# An antibody Fv against a halobacterial output domain

The starting design was an antibody Fv modelled against a Halobacterial output domain-containing protein from Halorientalis. All structures and outcomes described here were computed predictions, untested by experiment.

Target sequence: MEAHAPAKPVERISTRVIESIADARGVDPTELDVPLYWEIDLEALDKLCASDSDDLAVTFTYDGTTVTVQSDGHVDVGGSAEA

Starting design: VH: QVQLPESGPRLVKPSETLSLTCSVSGETDPSARYLYTWIRQHPGKGLEWIGNIDRTGIPYYSPSLKTRLTISIDTSKNQFYLRLNSATAADTAVYYCARLSARYDYSLNKWLMDAVWGQGTTVTVSS VL: DIVMTQSPLSLPVTPGEPASISCRSSQSLLHSNGNTYLDWYLQKPGQSPQLLIYLASNRYSGVPDRFSGSGSGTYFTLKISRVEAEDVGVYYCMQSLRFPLTFGQGTKVEIK

The two are predicted to dock like this:
Amino acid sequence: MEAHAPAKPVERISTRVIESIADARGVDPTELDVPLYWEIDLEALDKLCASDSDDLAVTFTYDGTTVTVQSDGHVDVGGSAEA
Amino acid sequence: QVQLPESGPRLVKPSETLSLTCSVSGETDPSARYLYTWIRQHPGKGLEWIGNIDRTGIPYYSPSLKTRLTISIDTSKNQFYLRLNSATAADTAVYYCARLSARYDYSLNKWLMDAVWGQGTTVTVSS
Amino acid sequence: DIVMTQSPLSLPVTPGEPASISCRSSQSLLHSNGNTYLDWYLQKPGQSPQLLIYLASNRYSGVPDRFSGSGSGTYFTLKISRVEAEDVGVYYCMQSLRFPLTFGQGTKVEIK
Repeated sequence: MEAHAPAKPVERISTRVIESIADARGVDPTELDVPLYWEIDLEALDKLCASDSDDLAVTFTYDGTTVTVQSDGHVDVGGSAEA
Repeated sequence: QVQLPESGPRLVKPSETLSLTCSVSGETDPSARYLYTWIRQHPGKGLEWIGNIDRTGIPYYSPSLKTRLTISIDTSKNQFYLRLNSATAADTAVYYCARLSARYDYSLNKWLMDAVWGQGTTVTVSS
Repeated sequence: DIVMTQSPLSLPVTPGEPASISCRSSQSLLHSNGNTYLDWYLQKPGQSPQLLIYLASNRYSGVPDRFSGSGSGTYFTLKISRVEAEDVGVYYCMQSLRFPLTFGQGTKVEIK
């Protein structure tokens, strides 16, 4: 019967990505010192969420970690790649 | 073609907020990635990065300033903003805005980068 | 923070002669994608900085071919093969591999 607590305002997928990476690393998003800017086009990801496509996934590497973003907005942060 | 005039008060009293606007003119390339950047230069000194923000609204701040610093963007107006709270004389500088950009060119198989700077505005923090 | 150290800090030159500026970073600027995130800027007297070289060795559009960048890892060089009077100003290296973005101290190039 528990009503869900209000979710955070619907966020851009770009915000979900940075928060998911930060959570996986146990840090605040502002402590991520590798620019996502070089790894992925965040504005393009936000536009992907606005599209009607349900079958697309984008995978990229952030500072040795694999990140997968699905067009439905699901973000999966994998394990670190070895140095 | 791309221009980035800075605007805002040139004189700020100590303890008040330094506020600047950068207006970005010119076309945005949908294949490019952009960082909307603030840099300052103290009298007779070198360049210091203050922070940046991308078009998704994610900001990054210099650690030395981040407790006083807010950078924001309004993509509908093509403007981005600097607020630096609790100004002191040490904040006296020329403030530049800049748009850093990068795109991958598949015909050249290489990254192409650009950086366009505003003309700069001098802000003096003084009683 | 990645510390950028330039040498020399002052470089008097004679027009027509070569000039060379070095930049050292406290950490490698090589990214796993193969790019080296080191840029060079020139700030001419009274002007905003302008991009000269990006990703260590790529000449920015419109920059004369007398300017060249080289280096990798932690050591980088900007060379001017034949200095012209219009080349005076302060040259900065900058790294964009990690936040905070950091600049070298600057090298002031002037006609002696």

Numbering is sequential along each chain. Binder residues carry the prefix VH or VL, and residues without one belong to the target.

The Fv sat across a largely helical surface mixing aromatic and acidic side chains. VH R33, VH L35 and VH A102 lay against target Y37, while VH A102, VH M113 and VL Y37 met W38. On one flank, VH R55 formed a salt bridge with E43. On the other, VL H31 hydrogen-bonded to E39, and VL R98 paired with D33 and D63.

## The light chain beside target W38

The first variant, VL Y37S/S96V, was predicted to leave binding about the same. Serine gave up the tyrosine's packing against W38, while VL V96 kept a backbone hydrogen bond to that residue. An aromatic ring at VL 37 thus seemed dispensable. The starting design remained the baseline, which was replaced only when a variant improved on it.

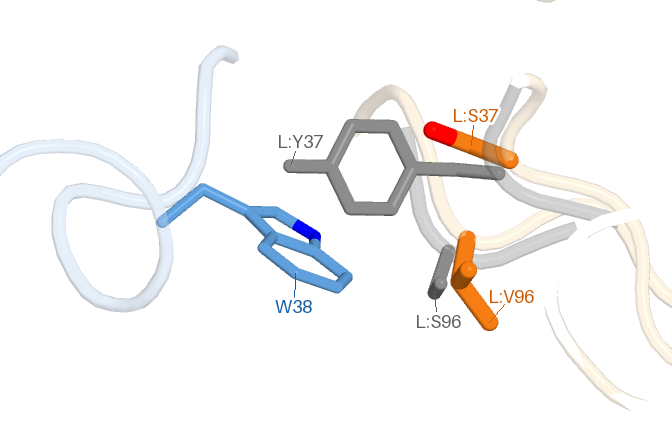
VL Y37S/S96V beside target W38, with old side chains in gray, new ones in orange and target residues in blue. Only one of the repeated predictions is pictured each time, with dashes for its possible hydrogen bonds; a bond that most other predictions lack is treated as absent in the text.

VH P30N with VL Y37L also made little difference to predicted stability. Leucine preserved the packing on W38, and VH 30 went from grazing D41 to grazing R12. The pose shifted, with VH R33 leaving target Y37 and I40 and forming a salt bridge to E43, so gains may have offset losses.

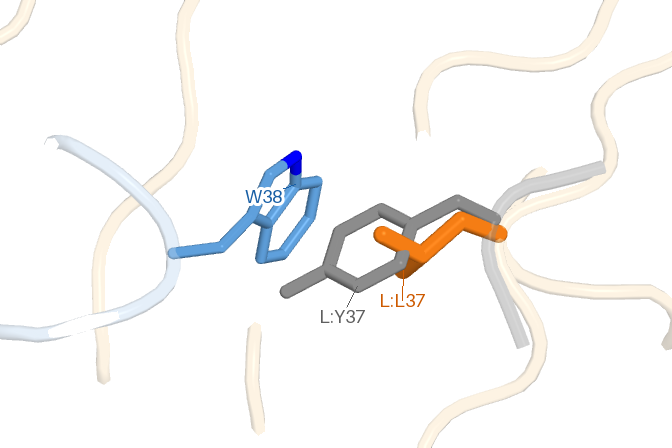
VL Y37L near target W38, with the old binder laid onto the new pose.

For VL Y37V/F99N, predicted binding was again essentially unchanged. Valine still reached W38. Asparagine lost the phenylalanine's contact with P35 but retained the hydrogen bond to D33, which ran between backbones and needed no particular side chain.

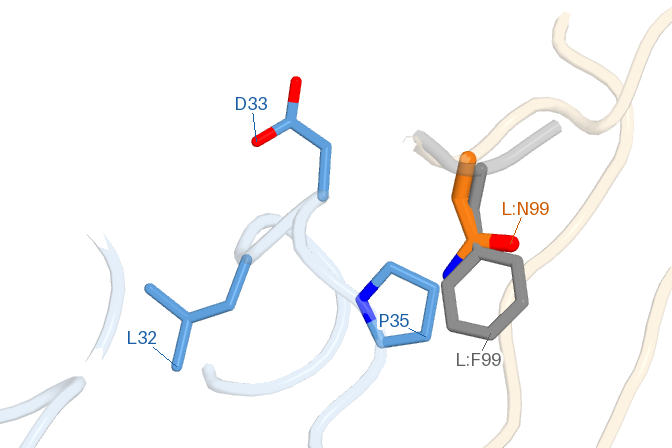
VL F99N with target L32, D33 and P35.

VL Y37L/Y60A was predicted to stabilize the complex and became the baseline. Leucine again supplied a nonpolar surface for W38, and VH R33 gained a hydrogen bond to the W38 backbone. VL 60 had no steady target contact before or after. Since the same leucine had brought no gain alongside VH P30N, neither change could take sole credit, and the contacts left the improvement partly unexplained.

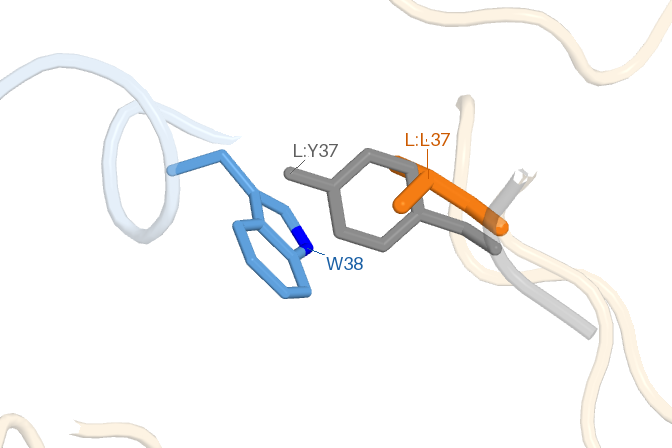
VL Y37L next to target W38.

## Target T30, W38 and the nearby glutamates

VH Y60F/S101F was predicted to weaken binding. VH F60 settled against T30 and L32, which the tyrosine had only brushed, but VH F101 lost the serine's faint contact with target Y37. VH R33 also lost its hydrogen bonds to the backbone of target Y37 and W38. A bulky ring at VH 101 may have disturbed the central fit.

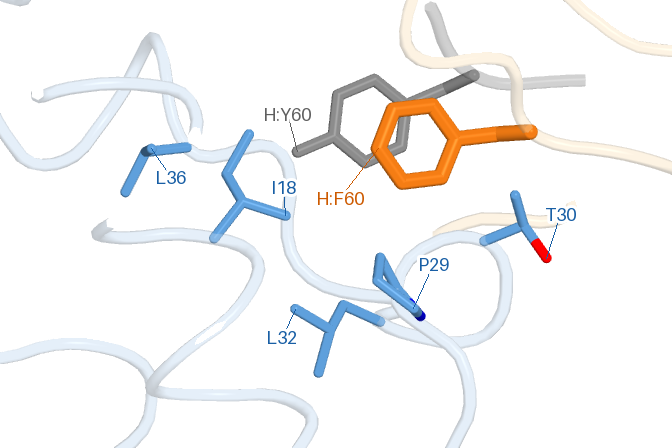
VH Y60F among target I18, P29, T30, L32 and L36.

Combining VH P59A with VL L37Y lowered the predicted stability. The restored tyrosine still lay against W38, but alanine lost the proline's light touch on T30, and a salt bridge between VH K66 and E31 disappeared. The result was consistent with a preference for leucine at VL 37, although removing a rigid proline could also have mattered.

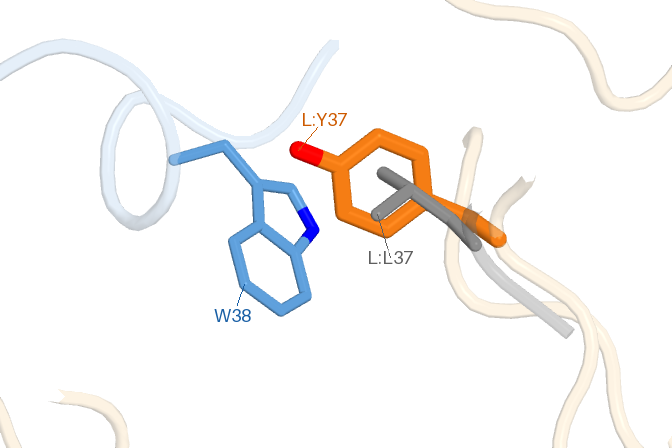
VL L37Y beside target W38.

Weaker binding was predicted for VH R55K/M113Y. Lysine stayed against E43 without forming the arginine's salt bridge, while tyrosine took over the methionine's packing on W38. Positive charge alone may be insufficient at VH 55, since arginine's flat guanidinium group is particularly well shaped to meet a carboxylate.

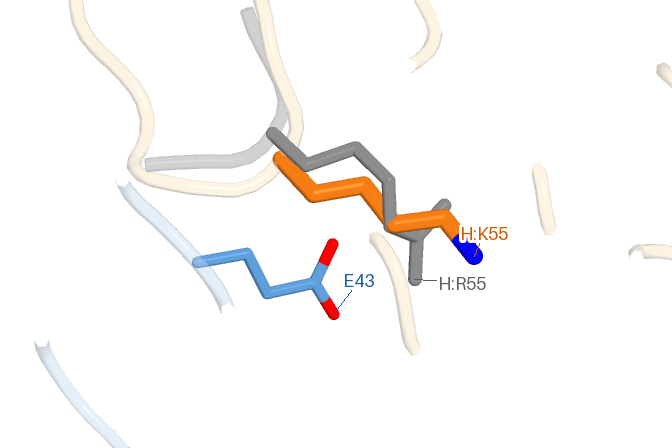
VH R55K with target E43.

VL H31Y/S96A was predicted to destabilize the complex severely. Tyrosine kept the hydrogen bond to E39 but packed against V34 and E39 instead of W38. Alanine, like serine, only skimmed P35 and W38. The larger ring may have fitted poorly at VL 31, though these modest contact differences did not account for so large a loss.

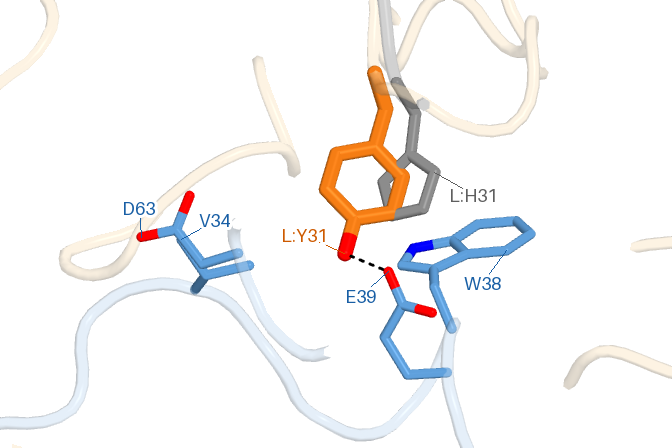
VL H31Y among target V34, W38, E39 and D63.

With VH P59V and VL L97Y, predicted stability held about level, and neither change was kept. Valine remained at the fringe of T30, and tyrosine, despite its size, made only glancing contact with D33 and P35. Proline therefore did not appear essential at VH 59.

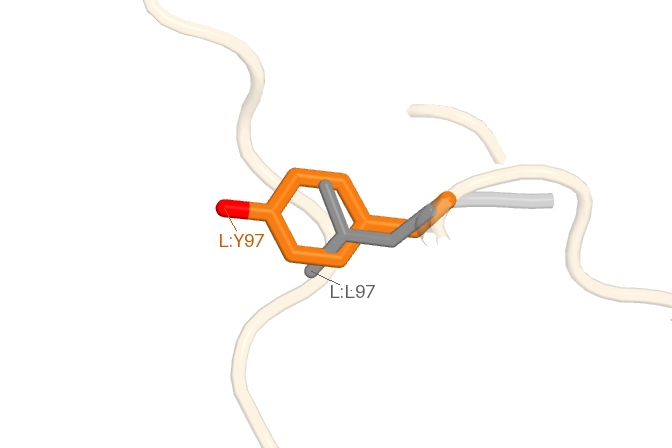
VL L97Y, with no target residue close enough to be drawn.

## The heavy chain facing target R12 and E43

VH R55N/T56Y was predicted to weaken binding. The short, neutral asparagine lost the salt bridge to E43 and all steady contact with the target. Tyrosine spread over R12, S14, L42 and E43 and hydrogen-bonded to the E43 backbone, while the threonine's backbone bond to R12 disappeared. The broader packing apparently did not make up for the lost polar interactions.

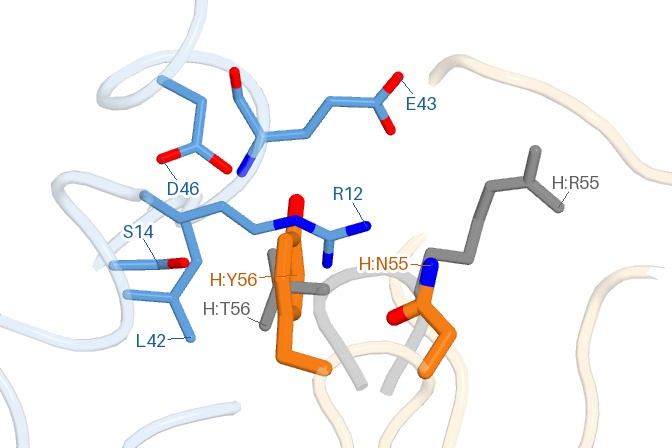
VH R55N/T56Y with target R12, S14, L42, E43 and D46.

A less stable complex was predicted for VH G57E/L100W. Glutamate remained at the edge of R12 without forming a salt bridge, and tryptophan lost the leucine's slight contact with target Y37. Nearby, VH R55 came close to the like-charged R12. Repulsion, lost glycine flexibility or the bulk of tryptophan could each have contributed.

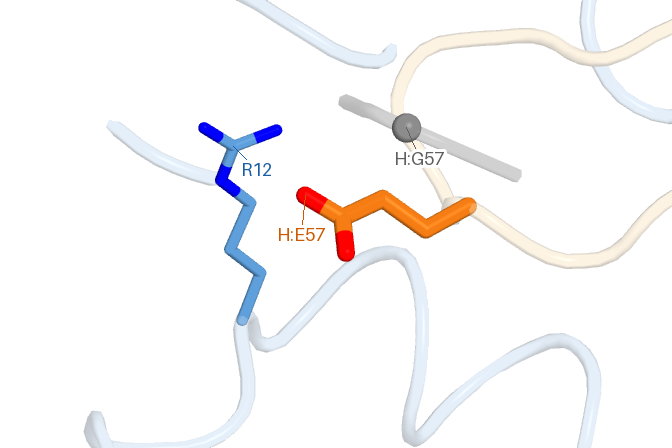
VH G57E near target R12.

## The flanks at target D33 and E43

VH S101V together with VL F99Y was predicted to destabilize the complex. Tyrosine reproduced the phenylalanine's contacts with D33 and P35, whereas valine lost the serine's marginal contact with target Y37. The contacts explained little, but this result and the earlier one involving VH S101F suggested that a small polar residue suited VH 101.

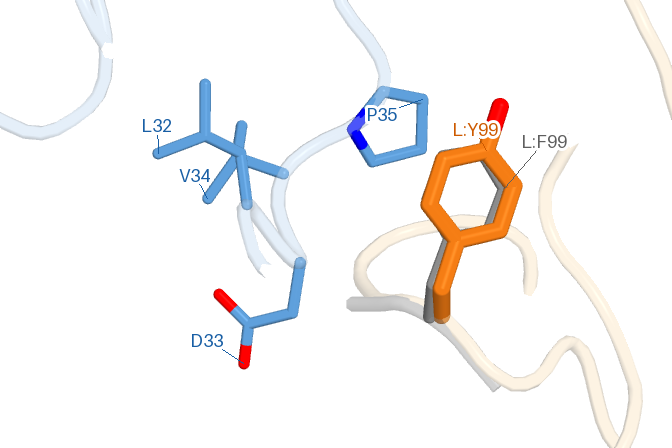
VL F99Y alongside target L32, D33, V34 and P35.

Predicted binding weakened with VH L35V/R55N. Valine still met target Y37, although VH R33 and VH A102 each lost an interaction with that residue. This time asparagine hydrogen-bonded to E43 and, through its backbone, to R12, but it could offer no charge pairing. Every replacement of VH R55 had removed the salt bridge and fared worse, which suggested a role for arginine even though each came with another change.

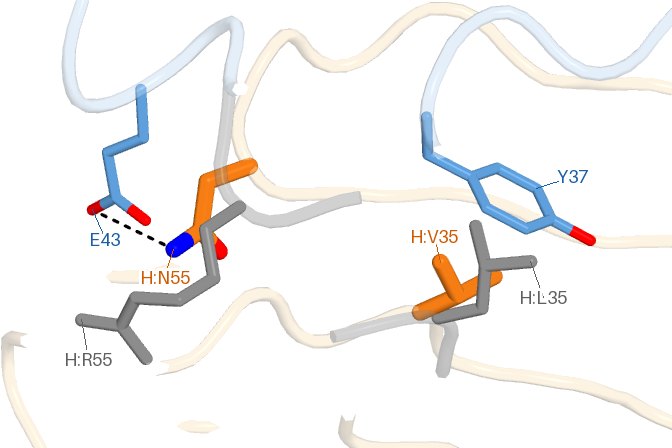
VH L35V/R55N with target Y37 and E43.

VL H31K/R98Y reduced the predicted stability. Lysine formed a salt bridge with E39 but gave up the histidine's packing on W38. Tyrosine rested against D33 and V34, without the arginine's salt bridges to D33 and D63. Either loss could have outweighed the new charge pair.

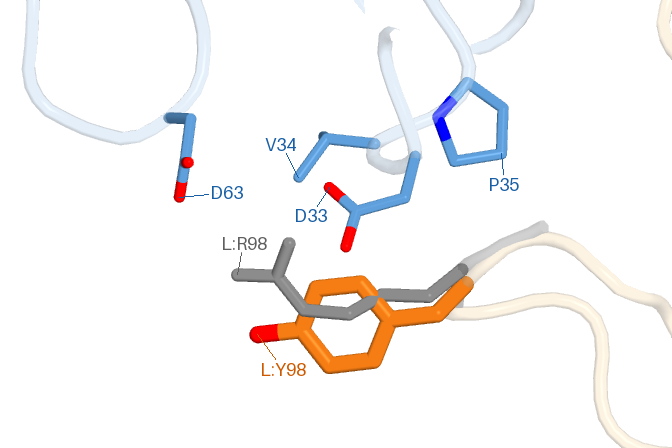
VL R98Y among target D33, V34, P35 and D63.

## The target segment from T30 to P35

VH Y60I with VL L97R was predicted to strengthen binding, and both changes entered the baseline. Isoleucine packed against T30, where tyrosine had made only loose contact. Arginine turned a peripheral position into a salt bridge with D33, and its backbone hydrogen-bonded to that of V34.

The pose shifted as well. VH R33 and VH L35 gained packing on W38, and VH R33 paired with D41, while the salt bridge from VH K66 to E31 was among the interactions lost. Added positive charge plausibly suited this acidic surface, but its effect could not be separated from that of the isoleucine or the new pose.

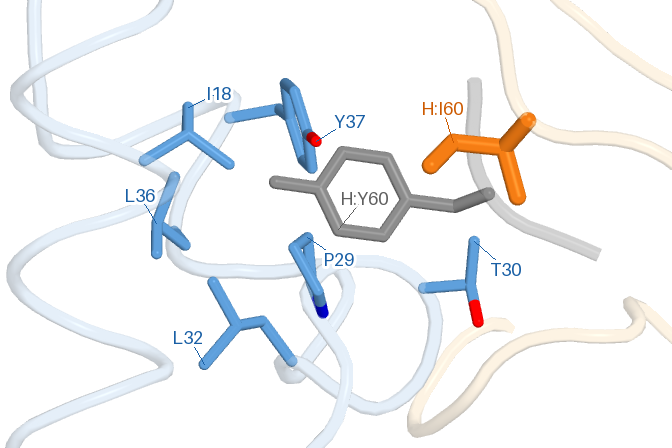
VH Y60I among target I18, P29, T30, L32, L36 and Y37.

For VL S96E/R98P, the prediction was a much less stable complex. Serine had lain at the edge of V34 and P35, and arginine had paired with D33. The variant could not be placed reliably on the target, so its new contacts were unknown. Adding an acid and removing a base probably worked against the target's negative charge, and proline may also have distorted the loop.

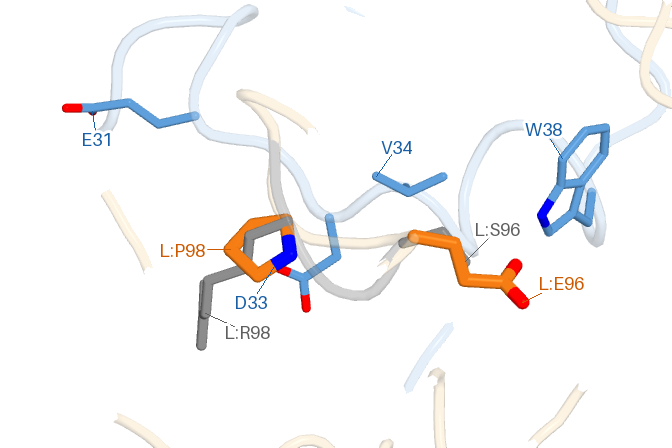
VL S96E/R98P laid onto the earlier design's pose, with target E31, D33, V34 and W38.

## The heavy chain over target W38 and D41

VH R33Q with VL S96N left predicted binding much as it was, and the baseline stood. Glutamine kept the packing on W38 and D41 but lost the salt bridge to D41 and the hydrogen bond to the W38 backbone. VL N96 stayed peripheral. New hydrogen bonds from VH T56 to R12 and from VL H31 to D33 may have compensated.

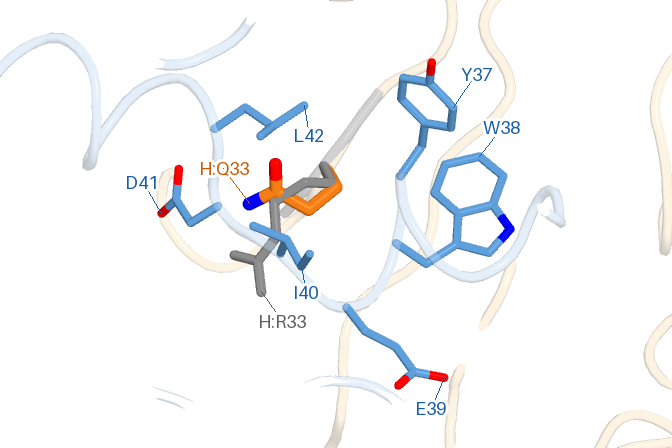
VH R33Q with target Y37, W38, E39, I40, D41 and L42.

VH R33I/L100F was predicted to destabilize the complex. Isoleucine kept and lost the same contacts as glutamine had, so the missing salt bridge alone seemed an inadequate explanation. Phenylalanine maintained the leucine's contact with W38, while VH I58 lost its packing on target Y37. A branched nonpolar residue may have suited D41 poorly, or an aromatic ring may have been too bulky at VH 100, as the variant containing VH L100W had also suggested.

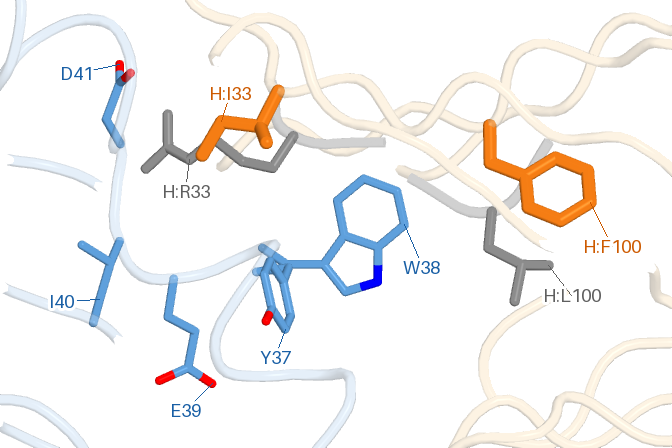
VH R33I/L100F with target Y37, W38, E39, I40 and D41.

## The whole interface

The best design carried VH Y60I and VL Y37L/Y60A/L97R. It was predicted to form a far more stable complex than the starting design, and its interface was modelled with confidence.

Final design: VH: QVQLPESGPRLVKPSETLSLTCSVSGETDPSARYLYTWIRQHPGKGLEWIGNIDRTGIPIYSPSLKTRLTISIDTSKNQFYLRLNSATAADTAVYYCARLSARYDYSLNKWLMDAVWGQGTTVTVSS VL: DIVMTQSPLSLPVTPGEPASISCRSSQSLLHSNGNTLLDWYLQKPGQSPQLLIYLASNRASGVPDRFSGSGSGTYFTLKISRVEAEDVGVYYCMQSRRFPLTFGQGTKVEIK

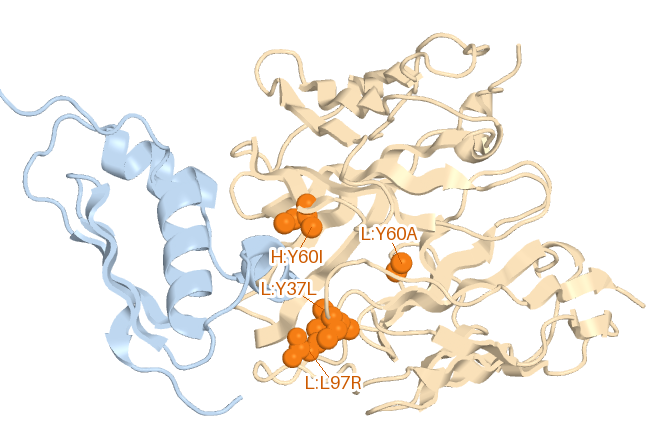
The whole final complex, with the target in pale blue, the binder in pale orange and side chains that differ from the start as orange spheres.

Because the changes came in pairs, preferences at single positions remained inferences. The predictions favored a nonpolar center, with VH L35, L100, A102, W111 and M113 gathered around target W38, and VH I58 and VL F99 against target Y37. Medium-sized aliphatic residues served at VL 37, against P35 in the final pose, and at VH 60, against T30.

Around that center, the predictions favored positive charge facing the target's acids: arginine at VH 55 for E43, and at VL 97 and VL 98 for D33. VH 33 accepted a long polar side chain, arginine or glutamine, beside D41. They also favored retaining histidine at VL 31 and serine at VH 101, and avoiding aromatic bulk at VH 100 and VH 101, replacement of VH R55, and above all tyrosine at VL 31 paired with alanine at VL 96, or an acid at VL 96 paired with proline at VL 98.